The target is an ABM domain-containing protein, named for the antibiotic biosynthesis monooxygenase family.

Target sequence: MVARLWHGVTLTAVADAYLAFLRERAVADYRATPGNLAVHILRRDEGRLSHFITLTHWQSRQAIEAFAGADITRAKYYPEDAGFLLEYEPTVQHYEIEAYPIADP

The starting design is a 66-residue minibinder: GLFDLVSRAAANATPAERRVYIRIARLIDRNPDSPEVIDRLRRLFYELRGDPATAARVERELDRLQ

Structure prediction before any mutation:
């Protein structure tokens, strides 16, 4: 199981609009991709800037290729991101997931 | 200051106008100690806010600053 982590920064003044855009476009695209297991959007406001993380869970690195293309280390951006993002990180990080769920006895 | 004014304008803008305000905000953030660059960005900000039809021309001016 693989995690894909993307980070972006907006003005706090547009962060609610950006979250709405992510919900409508990015979440839908992730969930439509075979092998996507979960989508999390993390947000932290830090004064005039807001940090966003998309943390997505995937069956395999190969499953991510259907979303991100053959070079999965490249970040995927939408045309609308130009109206929100202050910085464009060119690459994203991937992590092997070792999960320790809380068991319900 | 100018960053706060630009941020407020971005929040109230159409998606097309917002993109231009975001570019202005980014350049302010990257050039905090350049009075000449800040002064040019201030002029472009007020021009765009005064007449949104200038957006394409403002973007071309921003391209020269990058």
């Amino acid at each position: 199981m693989v995690a894909r982590l993307w980070h972006g920064v907006t003005l706090t003044a547009v962060a609610d609009a950006y979250l709405a855009f992510l919900r409508e476009r990015a979440v839908a695209d992730y969930r439509a991709t075979p092998g996507n297991l979960a989508v999390h959007i993390l947000r932290r406001d830090e004064g005039r800037l807001s940090h966003f993380i998309t943390l997505t869970h995937w069956q395999s690195r190969q499953a991510i290729e259907a979303f991100a293309g053959a070079d999965i280390t490249r970040a995927k951006y939408y045309p609308e991101d130009a109206g929100f993002l202050l910085e464009y990180e060119p690459t994203v990080q991937h992590y092997e997931i070792e999960a320790y769920p809380i068991a319900d006895p | 200051g100018l960053f706060d004014l630009v941020s407020r304008a971005a929040a109230n803008a159409t998606p097309a106008e917002r993109r231009v305000y975001i570019r202005i905000a980014r350049l302010i953030d990257r050039n905090p100690d350049s009075p000449e660059v800040i002064d040019r960005l201030r002029r472009l900000f007020y021009e765009l806010r005064g007449d949104p039809a200038t957006a394409a021309r403002v973007e071309r001016e921003l391209d020269r600053l990058q």

The site combines the target's strand residue Leu11, helical Ala82, Gly83 and Phe84, and loop residues Ala13, Val14 and Leu86 into a nonpolar surface, accompanied by charged Arg48 and Glu87. The binder meets it with its first two helices.

All structures and binding outcomes here are computed predictions, not measurements. Each variant mutates the binder and is compared with the template, the best design so far.

## Variant 1: position 26

Mutating arginine 26 to isoleucine is expected to give a much weaker binder. On helix 2, Arg26 lies against target Leu86 and hydrogen-bonds to its backbone. Isoleucine's side chain cannot make that bond, which may matter in this template, but the variant has no reliable placement to inspect.

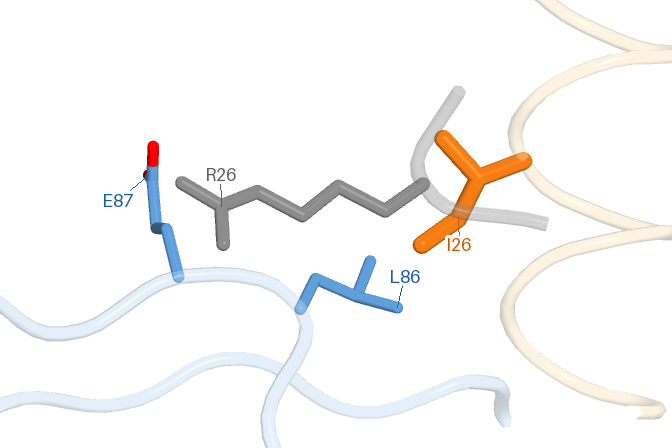
Arginine 26 to isoleucine near target Leu86 and Glu87, with the old side chain gray, the new one orange and target residues blue. Each close-up shows one of several predicted models, with close polar atoms joined by dashes; the description keeps to bonds found in a majority of the models.

## Variant 2: position 30

With arginine 30 to tyrosine, the prediction is a weaker binder. Neutral tyrosine cannot keep the salt bridge from helix 2 to target Glu87. The binding geometry becomes uncertain, so the bulky ring could be as responsible as the lost charge.

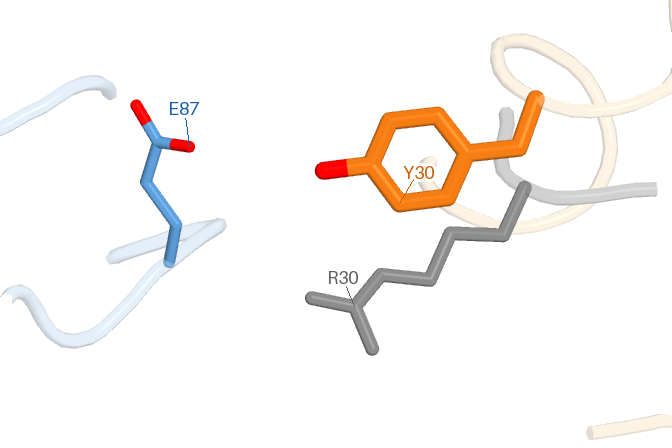
Arginine 30 to tyrosine, beside target Glu87.

## Variant 3: positions 3 and 25

Phenylalanine 3 to tyrosine plus alanine 25 to threonine is expected to weaken binding greatly. Both original residues touch target Leu11, and Phe3, on helix 1, also meets target Arg48. Hydroxyl groups may suit this greasy patch poorly, though no dependable complex emerges to confirm it.

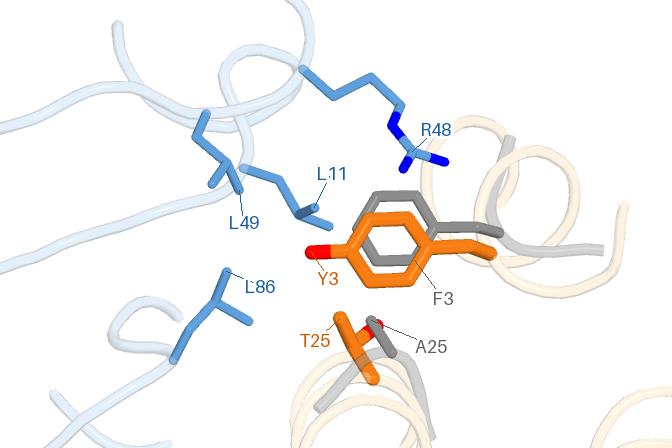
Phenylalanine 3 to tyrosine and alanine 25 to threonine, with target Leu11, Arg48, Leu49 and Leu86.

## Variant 4: positions 26 and 30

Combining arginine 26 to valine with arginine 30 to histidine yields a weaker predicted binder. The arginines reach target Leu86 and Glu87, respectively. Shorter replacements may fail to reproduce those interactions, but their placement is unresolved.

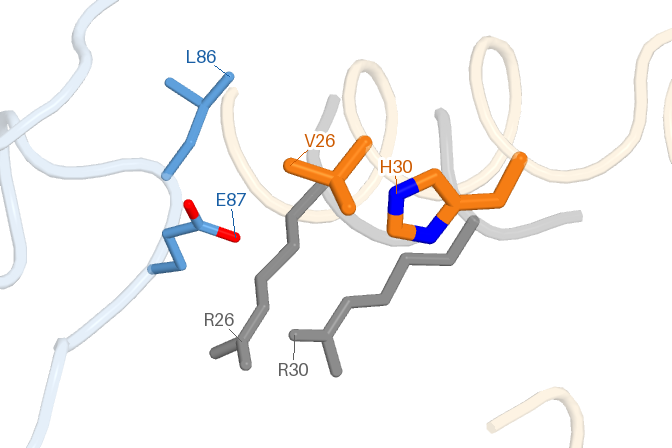
Arginine 26 to valine and arginine 30 to histidine, near target Leu86 and Glu87.

## Variant 5: positions 18 and 30

The variant carrying arginine 18 to lysine and arginine 30 to lysine is expected to be a much weaker binder. Arg18, on helix 2, rests against target Val14, Gly83 and Phe84, while Arg30 pairs with target Glu87. Lysine keeps the charge, yet no clear binding mode remains, suggesting that arginine's flat guanidinium group matters at one position or both.

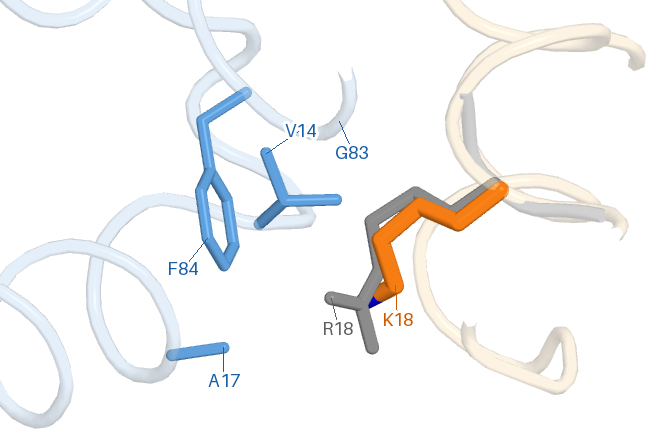
Arginine 18 to lysine, overlaid on the earlier pose near target Val14, Gly83 and Phe84.

## Variant 6: positions 22 and 26

Isoleucine 22 to leucine with arginine 26 to methionine sharply lowers predicted binding. Ile22, on helix 2, fits against target Leu11 and Gly83. Leucine branches differently, and methionine forfeits the hydrogen bond to target Leu86. Either could explain the unsettled docking.

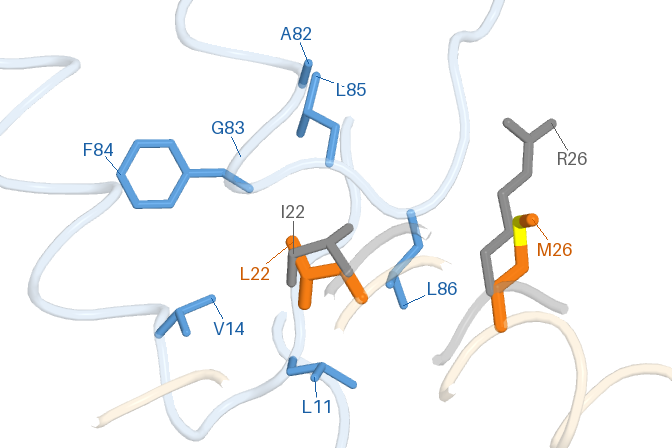
Isoleucine 22 to leucine and arginine 26 to methionine, facing target Leu11, Gly83 and Leu86.

## Variant 7: position 19

Changing arginine 19 to leucine is expected to make a weaker binder. Arg19 contacts target Ala82 from helix 2, whereas the leucine variant cannot be placed with confidence. A flexible, charged side chain may suit this spot better than a branched hydrocarbon.

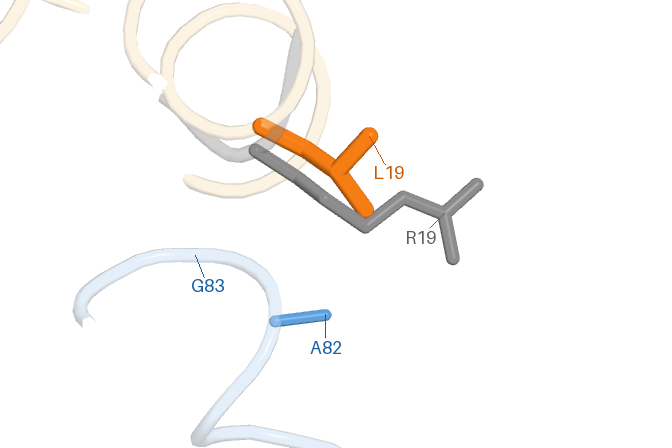
Arginine 19 to leucine, beside target Ala82 and Gly83.

## Variant 8: position 30

Arginine 30 to methionine leaves predicted binding essentially unchanged. The salt bridge to target Glu87 disappears and Met30 finds no lasting partner, so that bridge appears dispensable. The starting design is still the template.

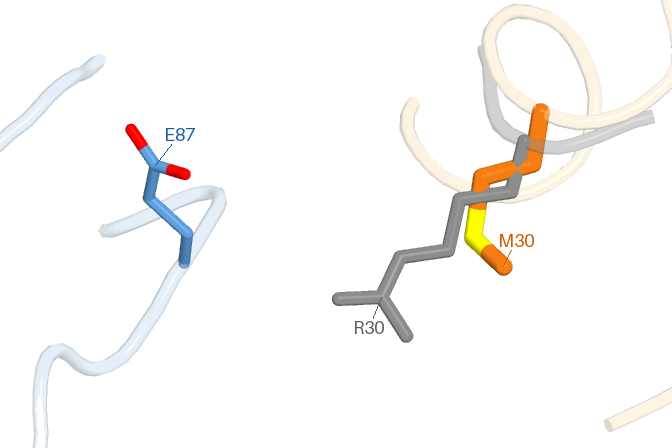
Arginine 30 to methionine, near target Glu87.

## Variant 9: positions 19 and 22

Together, arginine 19 to lysine and isoleucine 22 to valine are expected to give a stronger binder. Lys19 keeps the contact with target Ala82 and adds Gly83, while the smaller Val22 keeps target Gly83 but loses Leu11. The helix may sit more comfortably, though neither mutation can be credited alone. Both enter the template.

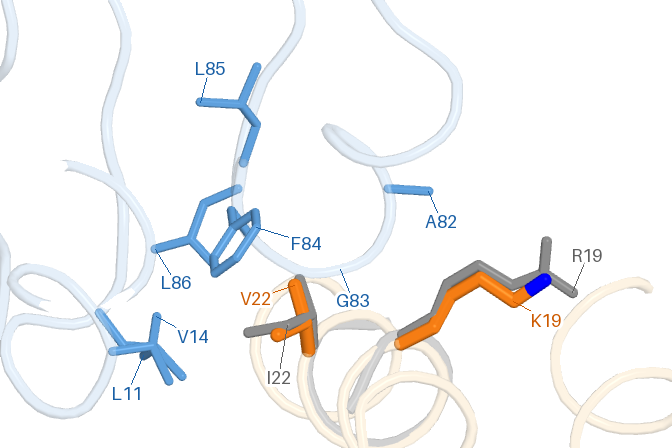
Arginine 19 to lysine and isoleucine 22 to valine, with target Leu11, Ala82 and Gly83.

## Variant 10: positions 11 and 22

For alanine 11 to threonine with valine 22 to alanine, a much weaker binder is predicted. Ala11, on helix 1, meets target Ala13, and Val22 covers target Gly83. Crowding at the first contact or a gap at the second is plausible, but the modelled arrangement is unreliable.

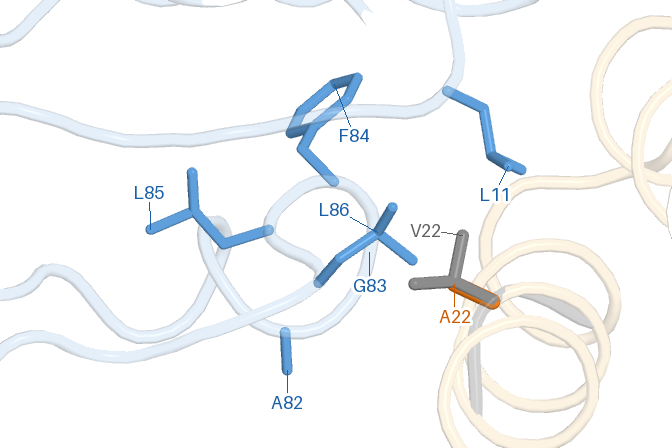
Valine 22 to alanine, overlaid on the earlier pose near target Leu11, Gly83 and Phe84.

## Variant 11: position 29

Aspartate 29 to glutamine produces what is expected to be a stronger binder. Asp29, on helix 2, has no persistent target contact. The longer, neutral Gln29 grazes target Leu49 and Leu86, and binder Ser7 now settles against target Leu11. Removing a charge near these leucines may help more than the faint contacts do. This becomes the template.

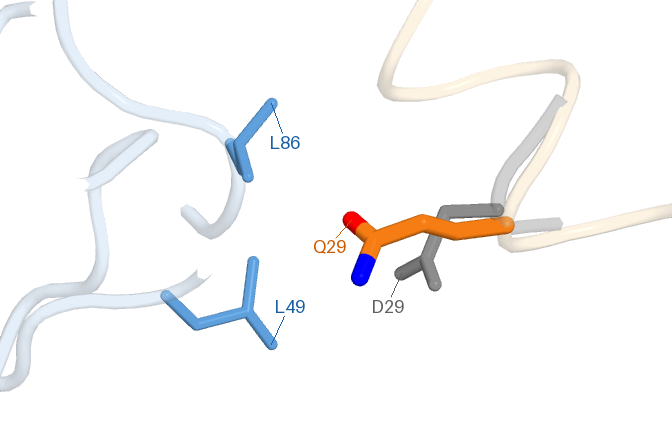
Aspartate 29 to glutamine, beside target Leu49 and Leu86.

## Variant 12: positions 18 and 22

Pairing arginine 18 to glycine with valine 22 to isoleucine makes predicted binding far weaker. Both template residues contact target Gly83 and Phe84, and Arg18 also hydrogen-bonds to the Gly83 backbone. Glycine removes a whole side chain and tends to destabilize helices, making it the likelier culprit, although no trustworthy structure results.

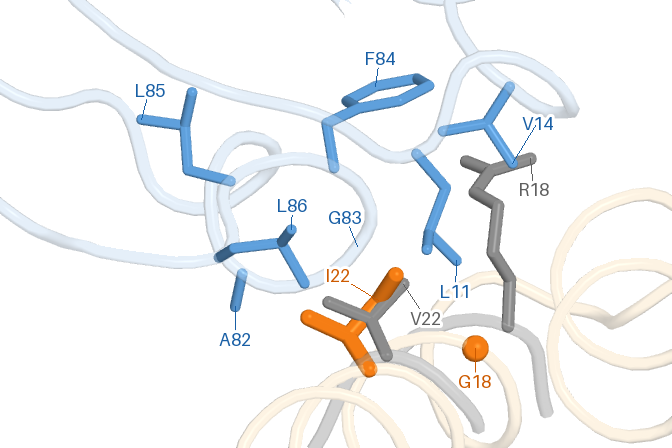
Arginine 18 to glycine and valine 22 to isoleucine, with target Val14, Gly83 and Phe84.

## Variant 13: position 4

After mutating aspartate 4 to alanine, a weaker binder is expected. Asp4, on helix 1, forms a salt bridge with target Arg48, which alanine only brushes. The missing charge pair probably explains the loss.

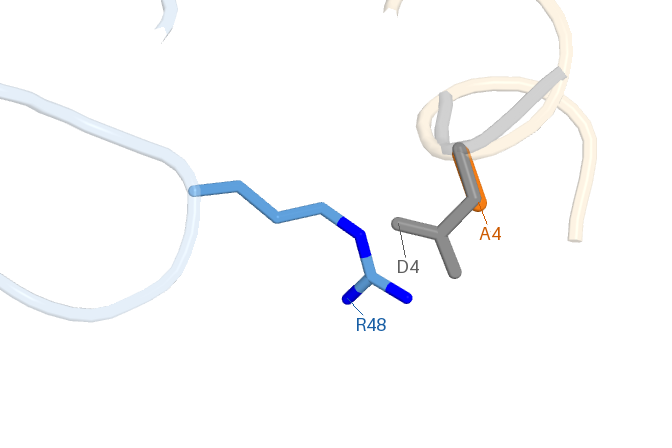
Aspartate 4 to alanine, opposite target Arg48.

## Variant 14: positions 7 and 19

Serine 7 to asparagine with lysine 19 to alanine is predicted to bind much more weakly. Asn7 still meets target Leu11, but Ala19 only skims target Ala82 and Gly83. Binder Arg26 gains contacts with target Ala82 and Tyr88, while binder Ala11 loses target Ala13 and binder Arg18 loses target Gly83. These losses seem to outweigh the gains.

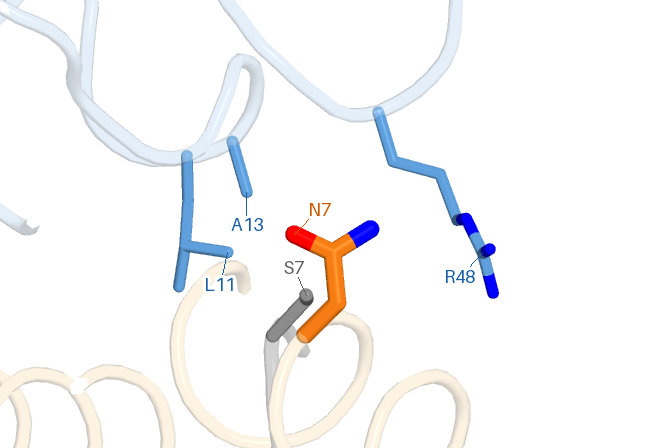
Serine 7 to asparagine, near target Leu11, Ala13 and Arg48.

## Variant 15: position 4

Aspartate 4 to leucine is expected to give a much weaker binder. Leucine makes only glancing contact with target Arg48. As with alanine, the salt bridge is gone, and nonpolar bulk appears to be no substitute.

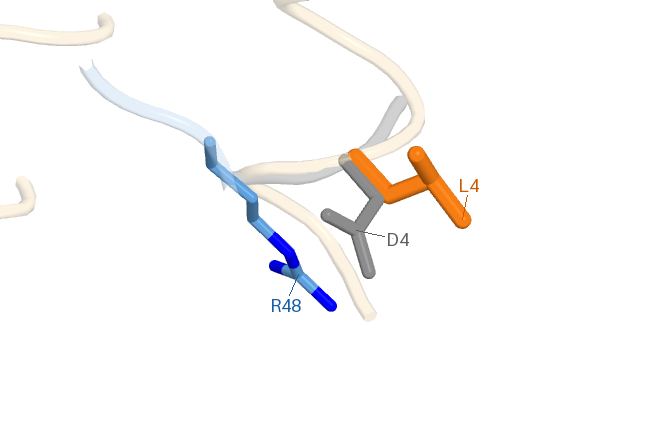
Aspartate 4 to leucine, opposite target Arg48.

## Variant 16: positions 7 and 25

With serine 7 to isoleucine and alanine 25 to leucine, modelled binding is weaker. Both small residues originally touch target Leu11. The binder now docks differently: Ile7 contacts target Leu11 and Leu86, and Leu25 moves to target Leu49. The added bulk may not fit the previous arrangement.

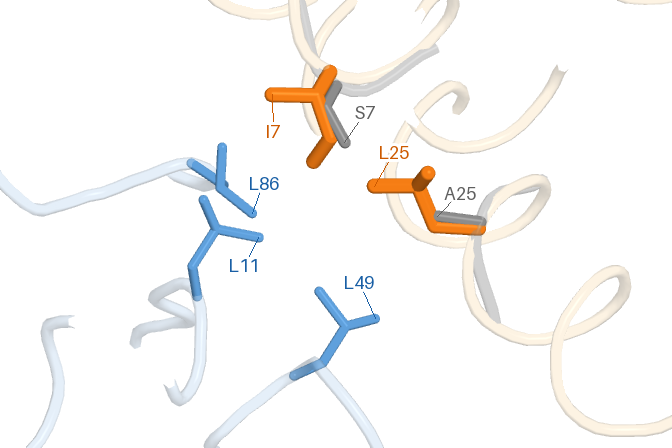
Serine 7 to isoleucine and alanine 25 to leucine near target Leu11, Leu49 and Leu86, with the old binder overlaid on the new pose.

## Variant 17: positions 22 and 26

With valine 22 to isoleucine and arginine 26 to isoleucine, a stronger binder is expected. Ile22 adds target Leu11 to its contacts with Gly83 and Phe84, and Ile26 takes over against target Leu86, although binder Ser7 loosens from Leu11. Ile26 alone was harmful in the starting design, so its effect probably depends on binder neighbors such as Lys19 and Gln29. Both mutations are kept.

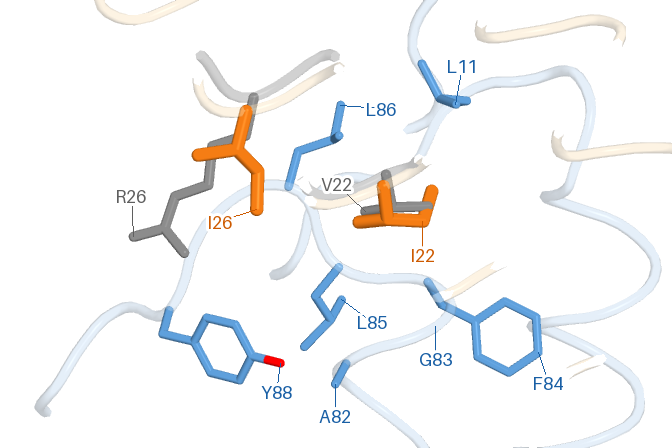
Valine 22 to isoleucine and arginine 26 to isoleucine, facing target Leu11, Gly83, Phe84 and Leu86.

## Variant 18: positions 7 and 25

Serine 7 to tyrosine plus alanine 25 to methionine gives a far weaker predicted binder. In the template, Ser7 lightly touches target Leu11 and Ala13, and Ala25 sits against Leu11. No convincing complex forms, perhaps again because large side chains crowd this region.

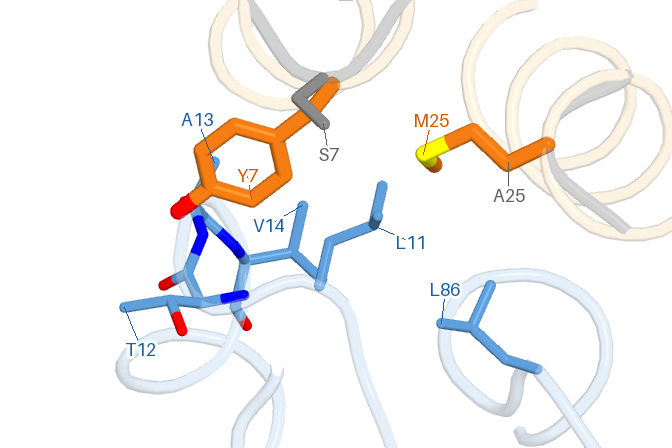
Serine 7 to tyrosine and alanine 25 to methionine, overlaid on the earlier pose near target Leu11, Ala13 and Leu86.

## What the predictions favor

Variant 17 ranks best overall: GLFDLVSRAAANATPAERKVYIRIAILIQRNPDSPEVIDRLRRLFYELRGDPATAARVERELDRLQ

It differs from the start by arginine 19 to lysine, arginine 26 to isoleucine and aspartate 29 to glutamine. Its interface is confidently modelled, and it is expected to be a much stronger binder than the starting design.

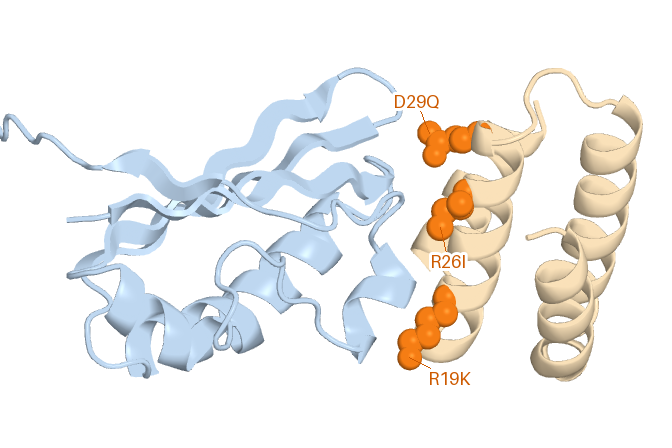
The final complex, with the target pale blue, the binder pale orange and side chains that differ from the start as orange spheres.

The predictions favor a nonpolar core in which binder Phe3, Ile22 and Ala25 surround target Leu11, Ile22 also covers target Gly83 and Phe84, and Ile26, given suitable neighbors, meets target Leu86. Two polar anchors accompany it: binder Asp4 pairs with target Arg48, and binder Arg18 bonds to the backbone of target Gly83.

Elsewhere on the binder, they favor a long, positive side chain at 19, neutral glutamine over aspartate at 29, and small residues at 7, 11 and 25, though much of this evidence comes from paired mutations. Position 30 appears to need no salt bridge. The changes to avoid are removing either polar anchor, shrinking position 19 or 22 to alanine, and crowding target Leu11.